# Minibinder variants against a DUF6898 domain-containing protein

The target was a DUF6898 domain-containing protein from Pseudomonadota.

Target sequence: MASTPQDVIIEFITIGNAVKVTAVCTVTGREVSIVGDPKASKKELENLAVRKLAYVLQKDAEKNAPSGGKGILA

Starting binder sequence: HPIEVVYPPSTIYFKGFTVNPNDRREVERVVRRNLRLLRGFRLLSIRRMYFEDGEFRVEAIAVRDGELYRVTIIIN

Here is the predicted structure of the unmutated complex.
């Protein structure tokens, strides 16, 4: 249901005994990072970073969209 | 003199991109434009372009925060 981001840039950087994975949506410039186990496959780490990016982009779109289904509830 | 710079390994994926691999100027333009999104990475030179495992790859030298990187960019 969540939109999959198009045109994504993903960078892998090893920092000590961890890997930082950064995903950037080229259309919006939105950036997210995760820290992962260097023993995990790059594909698994990529998927985690991309899913986080998709989540953040979805939350951003909900803030900026005309609110049809979200009320202000305390 | 060549400067051998050792940096943490950096692999960069350009997902969802389409480039003509036979058009070096287009490849350079796409790489240069999009590297800047990674905290201002600036392309200095492309060392080679090649296919491996059915994926187009670009090996380049780039600078970010005053440091030189040898990066491998995978474009698909």
């Amino acid at each position: 249901m969540a939109s999959t981001p198009q045109d994504v840039i993903i960078e892998f950087i090893t920092i000590g005994n961890a890997v930082k994975v950064t995903a950037v949506c080229t259309v919006t410039g939105r950036e997210v990072s995760i820290v992962g186990d260097p023993k995990a496959s790059k594909k698994e780490l990529e998927n985690l970073a991309v899913r986080k990016l998709a989540y953040v982009l979805q939350k951003d779109a909900e803030k900026n969209a005309p609110s049809g289904g979200k009320g202000i509830l305390a | 003199h060549p400067i051998e710079v050792v940096y943490p390994p950096s692999t960069i994926y350009f997902k969802g991109f389409t480039v003509n691999p036979n058009d070096r100027r287009e490849v350079e333009r796409v790489v240069r434009r999009n590297l800047r999104l990674l905290r201002g990475f600036r392309l200095l030179s492309i060392r080679r372009m090649y296919f491996e495992d059915g994926e187009f790859r670009v090996e380049a030298i780039a600078v970010r925060d005053g440091e030189l990187y040898r990066v491998t960019i995978i474009i698909n």

All structures and binding changes described here were computed predictions, not measurements.

1. The first trial made Phe17Ile + Asn34Leu in the binder. Phe17 lay against target Asp7, Ile9 and Thr26, and Asn34, on the first helix, also met Ile9. The pair gave a predicted loss, and the variant could not be placed reliably on the target. Ile may have covered this patch less well than the ring, but neither substitution was tested alone.

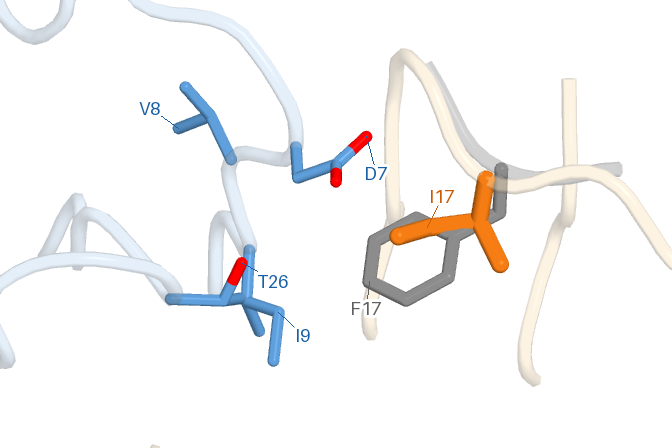
Phe17Ile overlaid on the earlier pose, with the old side chain gray, the new one orange, and target Asp7, Val8, Ile9 and Thr26 blue. In every panel, a dashed line is a polar contact in that particular model; some don't hold up in repeat predictions, and the text doesn't count them.

2. Ser10Phe + Leu37Tyr replaced a first-strand serine that hydrogen-bonded to target Glu11 and a helix leucine resting on target Ile9 and Thr26. A predicted loss followed, with no dependable binding geometry. Either ring could have crowded the interface.

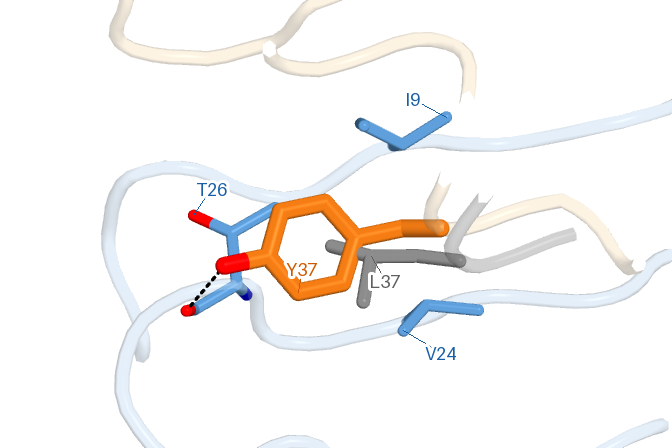
Binder Leu37Tyr with target Ile9, Val24 and Thr26.

3. Pro8Ile changed a first-strand residue that had no persistent target contact. The predicted gain was large, and the variant became the parent sequence. Ile8 made no steady contact either, and binder Arg39 lost its salt bridge to target Glu31, so the contacts did not explain the gain. Proline lacks a backbone NH and fits poorly in strands, so replacing it may have regularized the strand that paired with the target.

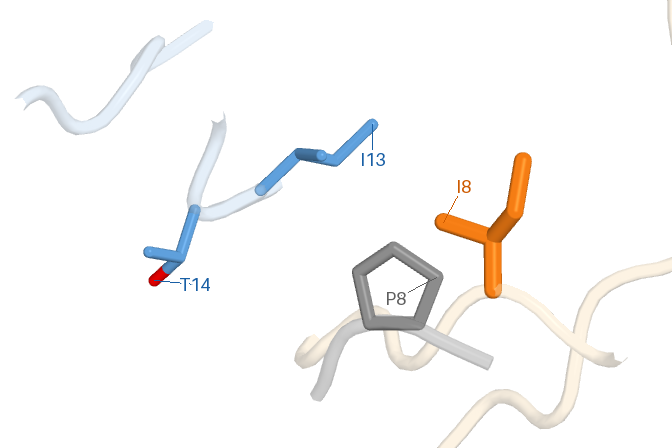
Binder Pro8Ile with target Ile13 and Thr14.

4. Gly16Asn + Leu38Ile altered two loop residues: Gly16 grazed target Gln6, and Leu38 sat against target Ile9 and Glu11. The result was a predicted loss. Asn16 hydrogen-bonded to the Gln6 backbone and binder Arg39 gained a backbone hydrogen bond with target Glu31, but Ile38 kept only Ile9. Poorer packing by the branched isoleucine, or the loss of glycine's flexibility, may have outweighed the new bonds.

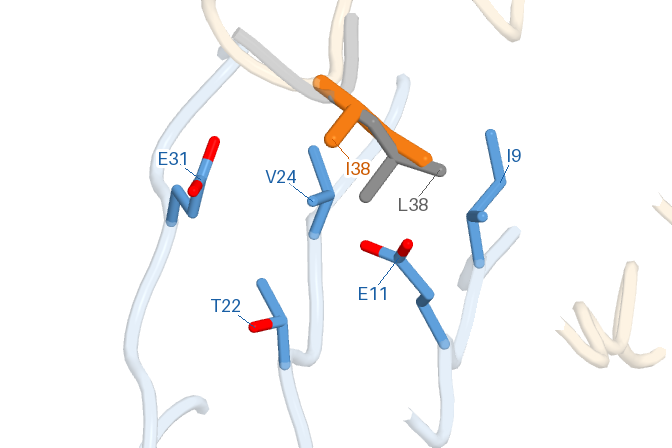
Binder Leu38Ile with target Ile9, Glu11, Thr22, Val24 and Glu31.

5. Ile8Asn + Lys15Ala came next. Ile8 had no steady partner, whereas Lys15 paired its backbone with target Val8, leaned on Val8 and Ile10, and formed a salt bridge with target Glu46. This brought a large predicted loss and left the binding mode uncertain. Alanine could supply neither lysine's reach nor its charge, though asparagine, a poor strand former, may have shared the blame.

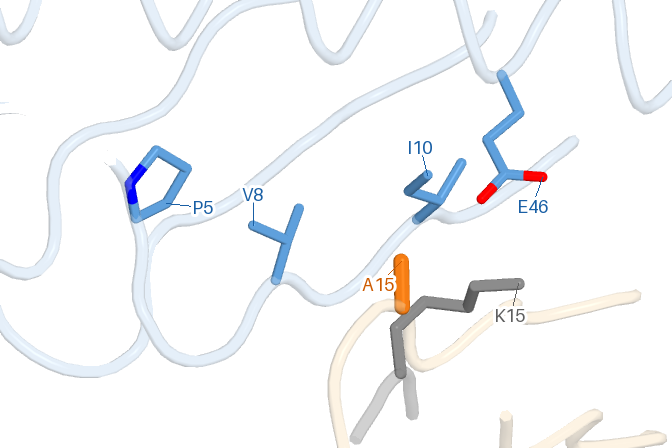
Binder Lys15Ala with target Pro5, Val8, Ile10 and Glu46.

6. Ile8Thr + Thr11Ile changed the same noncontacting position along with Thr11, whose backbone paired with target Phe12. The variant showed a predicted loss. Ile11 kept the pairing and Thr8 found no steady partner, so the contacts offered no explanation, and either substitution could have been responsible.

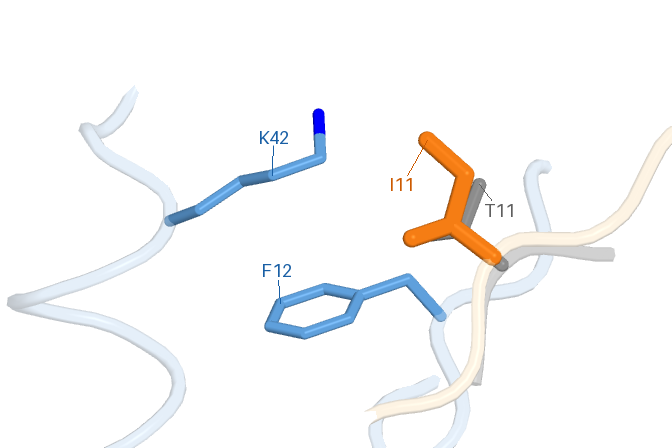
Binder Thr11Ile with target Phe12 and Lys42.

7. Arg64Val replaced a third-strand arginine that formed a salt bridge with target Glu11. It produced a predicted loss. Val64 only brushed target Glu11 and Ile13, and binder Ser10 lost its hydrogen bond to Glu11. Binder Leu37 and Tyr69 gained packing against target Val24 and Ile13, respectively, but this apparently could not make up for the missing polar partners of the carboxylate.

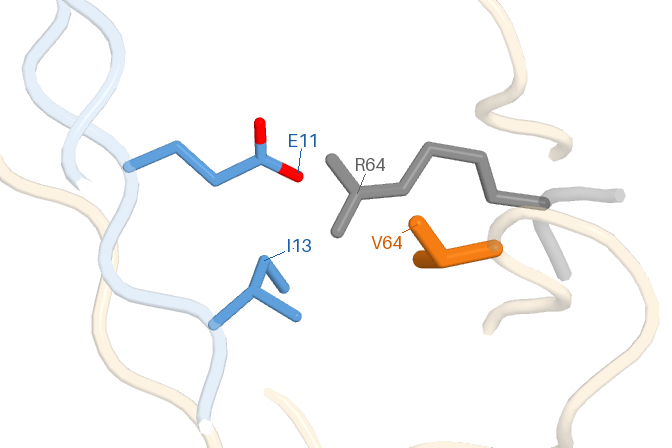
Binder Arg64Val with target Glu11 and Ile13, the old binder overlaid on the new pose.

8. Arg39Ala shortened a loop residue that only skimmed target Glu31 in the parent sequence. The outcome was a predicted loss, and Ala39 had no lasting target contact. A positive charge near Glu31 may have helped even without a stable salt bridge.

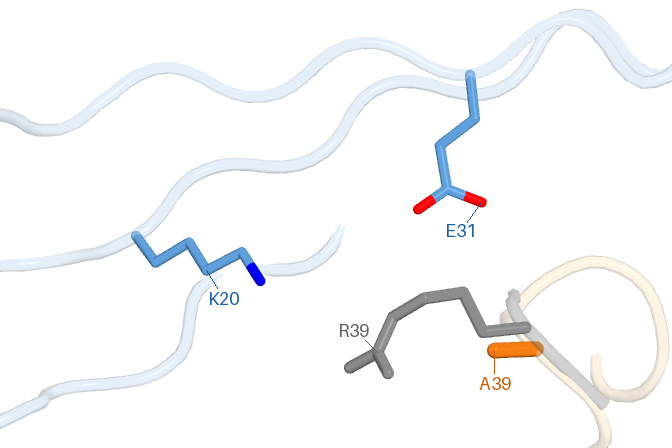
Binder Arg39Ala with target Lys20 and Glu31.

9. Val5Gly + Val71Pro changed a loop valine and a fourth-strand valine, neither in steady contact with the target. A predicted gain made this the new parent sequence. Both positions stayed out of contact, but binder Thr11 now met target Lys42, binder Leu37 gained packing against target Ile9, and binder Lys15 approached the like-charged target Lys43. The binder's Ser10 hydrogen bond to target Glu11 and its Phe17 contact with Ile9 disappeared. The benefit was probably indirect and could not be assigned to either substitution.

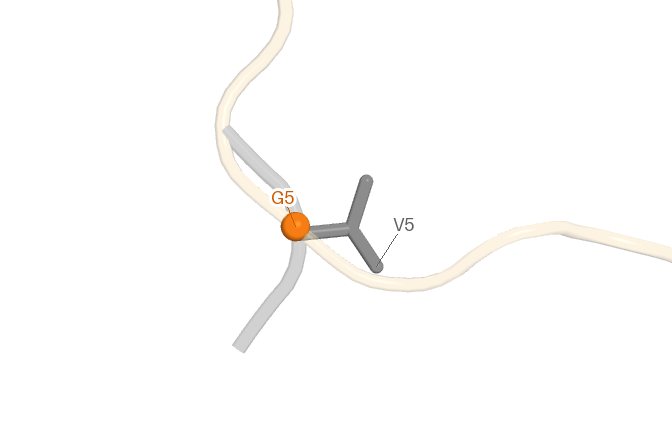
Binder Val5Gly, with no target residue near enough to draw.

10. Lys15His revisited the lysine that contacted target Val8 and Ile10 and bridged to target Glu46 near Lys43. A predicted loss resulted. His15 made backbone hydrogen bonds with target Asp7 and Val8 and still touched Ile10, while binder Thr11 gained packing against target Phe12. The Glu46 salt bridge became a hydrogen bond, however, suggesting that the shorter, mostly neutral histidine was a poorer partner for that acid.

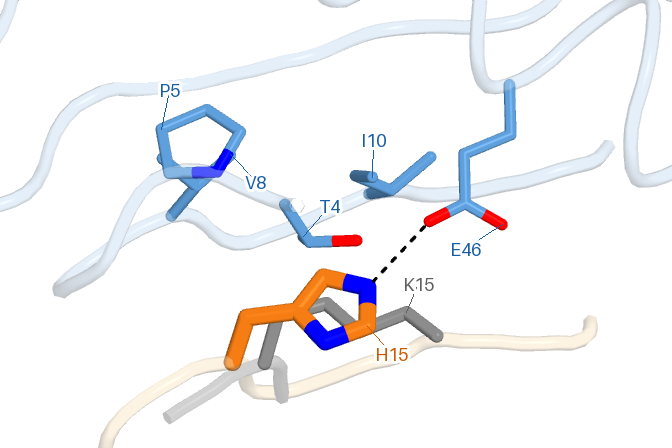
Binder Lys15His with target Val8, Ile10 and Glu46.

11. Tyr69Lys replaced a fourth-strand ring in marginal contact with target Ile13. This gave a predicted loss. Lys69 made no steady contact, and binder Thr11 left target Lys42, although binder Phe17 regained target Ile9. The tyrosine may have supported the binder's fold or seating more than its light contact implied.

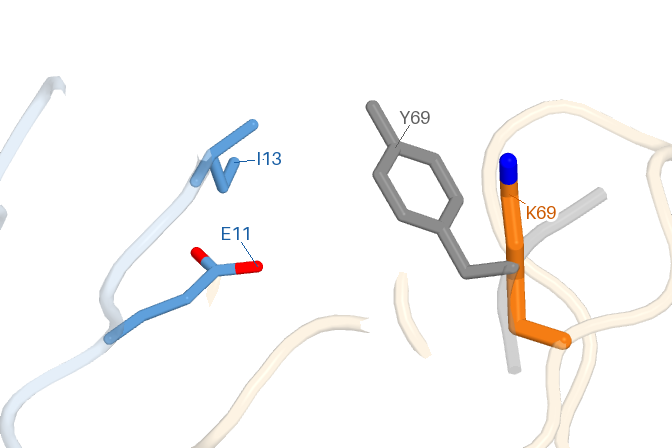
Binder Tyr69Lys with target Glu11 and Ile13.

12. Leu38Tyr enlarged the loop residue lying against target Ile9 and Glu11. The predicted loss was large, and no reliable complex emerged. Together with the earlier variant containing Ile38, this suggested a site suited to leucine's shape, with little room for a long, polar-tipped ring.

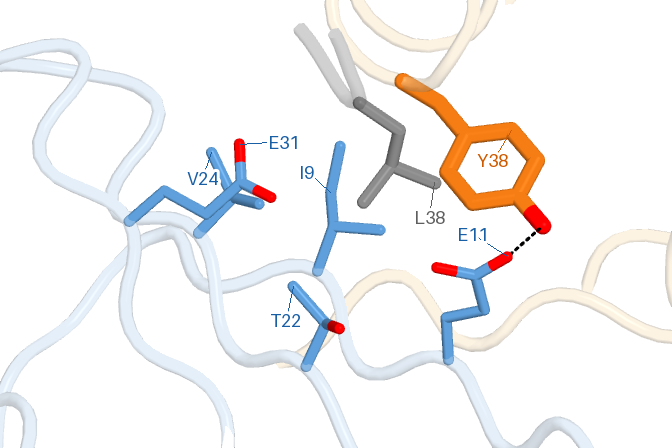
Binder Leu38Tyr with target Ile9, Glu11, Thr22, Val24 and Glu31.

13. Ser10Glu + Arg64Lys changed the serine, by then just grazing target Phe12 and Ile13, and the arginine bridged to target Glu11. The pair caused a large predicted loss, leaving the binder's placement unresolved. Glu10 may have repelled target Glu11, and lysine may have lacked arginine's reach and hydrogen-bonding geometry, but the trial did not separate these effects.

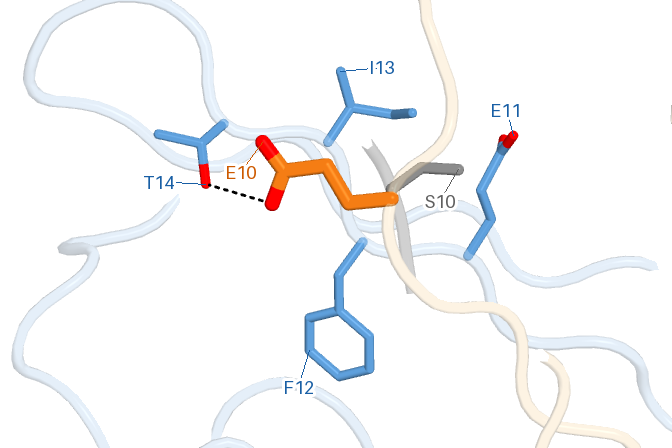
Binder Ser10Glu with target Glu11, Phe12, Ile13 and Thr14.

14. Asn34Phe put a ring at the helix position touching target Ile9. Predicted binding was essentially unchanged, and the parent sequence was retained. Phe34 reached target Thr26 as well as Ile9, and binder Arg39 regained its salt bridge to target Glu31. The site seemed to tolerate the bulk without profiting from the added contacts.

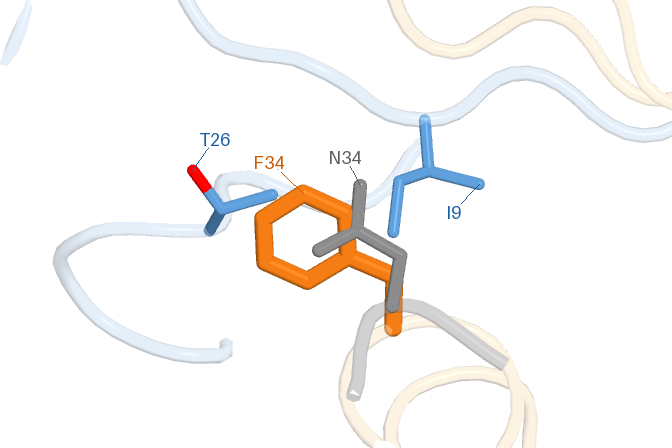
Binder Asn34Phe with target Ile9 and Thr26.

15. Phe14Lys exchanged the first-strand ring that rested on target Ile9. There was a large predicted loss, and the variant had no trustworthy docked position. A charge probably suited this hydrophobic contact badly, and removing the ring may also have loosened the binder's own packing.

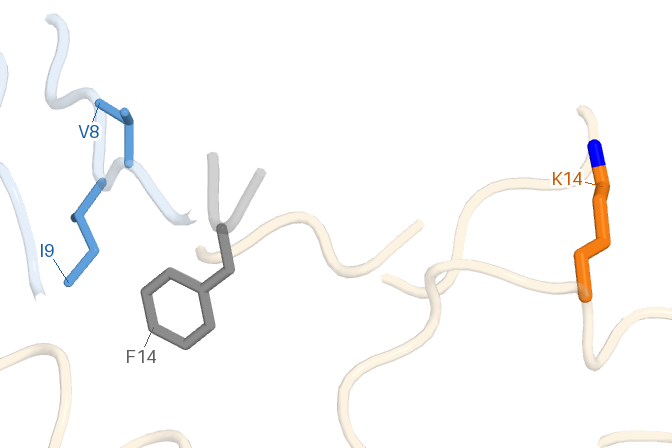
Binder Phe14Lys overlaid on the earlier pose, with target Val8 and Ile9.

16. Phe41Met altered a loop residue in glancing contact with target Glu11. It yielded a large predicted gain and became the parent sequence. Met41 touched Glu11 just as lightly, so the contacts did not account for the result. The slimmer, flexible methionine may have let neighboring binder residues settle better.

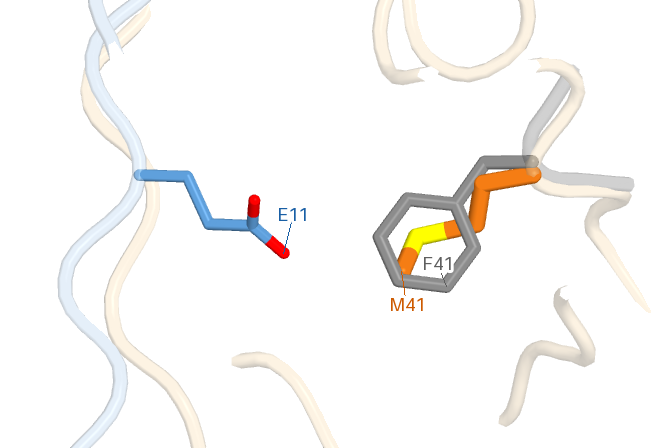
Binder Phe41Met with target Glu11.

17. Ser10Leu replaced the serine that brushed target Phe12 and Ile13. Against the new parent sequence, it registered a predicted loss, even though Leu10 packed against target Glu11 and Ile13. A small side chain seemed preferable beside Glu11, consistent with the paired substitutions that had introduced Phe or Glu here.

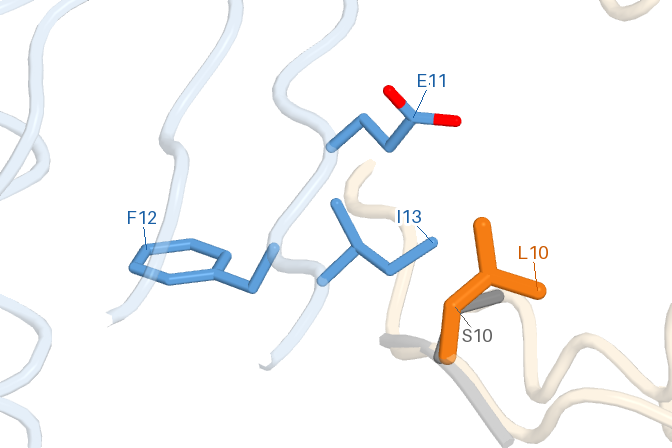
Binder Ser10Leu with target Glu11, Phe12 and Ile13.

18. Tyr69Thr put a short, branched residue in place of the ring that skimmed target Ile13. A large predicted loss ensued. Thr69 had no persistent contact, and binder Thr11 again lost target Lys42. Both replacements thus pointed to a supporting role for tyrosine's bulk, which lysine's longer chain perhaps imitated better than threonine could.

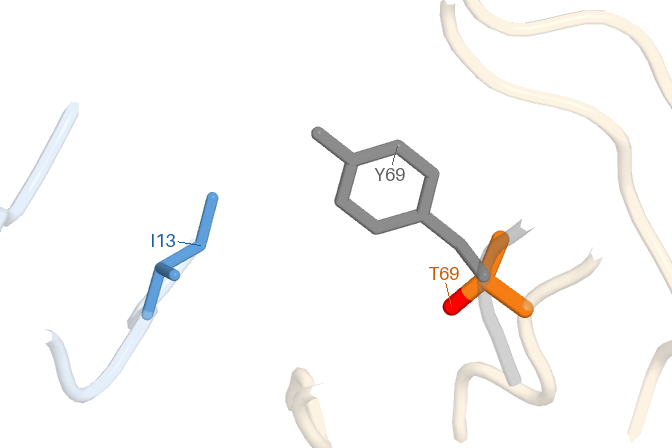
Binder Tyr69Thr with target Ile13.

The highest-ranked design was the trial 16 variant, which carried Val5Gly + Pro8Ile + Phe41Met + Val71Pro. It showed a large predicted gain over the start and a confidently modelled interface.

Final binder sequence: HPIEGVYIPSTIYFKGFTVNPNDRREVERVVRRNLRLLRGMRLLSIRRMYFEDGEFRVEAIAVRDGELYRPTIIIN

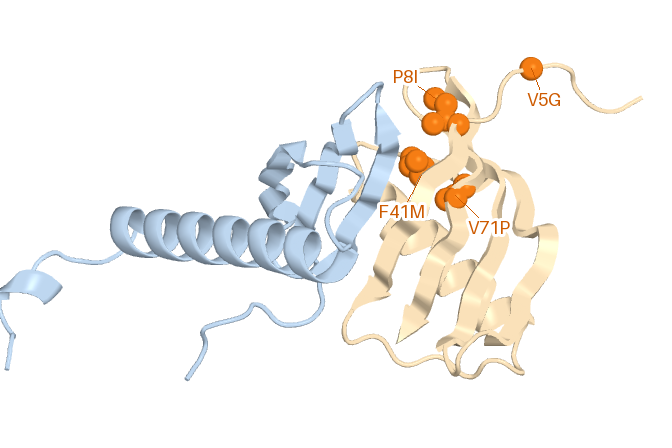
The final complex, with the target pale blue, the binder pale orange, and side chains that differ from the start as orange spheres.

Overall, the predictions favored a binder strand paired with the target's strand, with binder Thr11, Tyr13 and Lys15 making backbone hydrogen bonds to target Phe12, Ile10 and Val8, respectively. Beside this pairing, binder Phe14, Asn34, Leu37 and Leu38 formed a mostly hydrophobic cover over target Ile9, while binder Phe17 rested on target Thr26. Single substitutions supported keeping a nonpolar ring at 14 and leucine at 38, whereas 34 accepted either Asn or Phe. Around that patch, the predictions preferred long, positive side chains facing the target's acids: Lys15 for Glu46, Arg64 for Glu11 and Arg39 for Glu31.

Away from the main contacts, they favored binder Ile over Pro at 8, Met over Phe at 41, Tyr at 69, and Gly5 with Pro71 as a pair. Extra contacts alone did not ensure a predicted gain. The changes they disfavored were enlarging binder Ser10, placing lysine at 14 or tyrosine at 38, removing the ring at 69, and taking away the positive partners of the target's glutamates.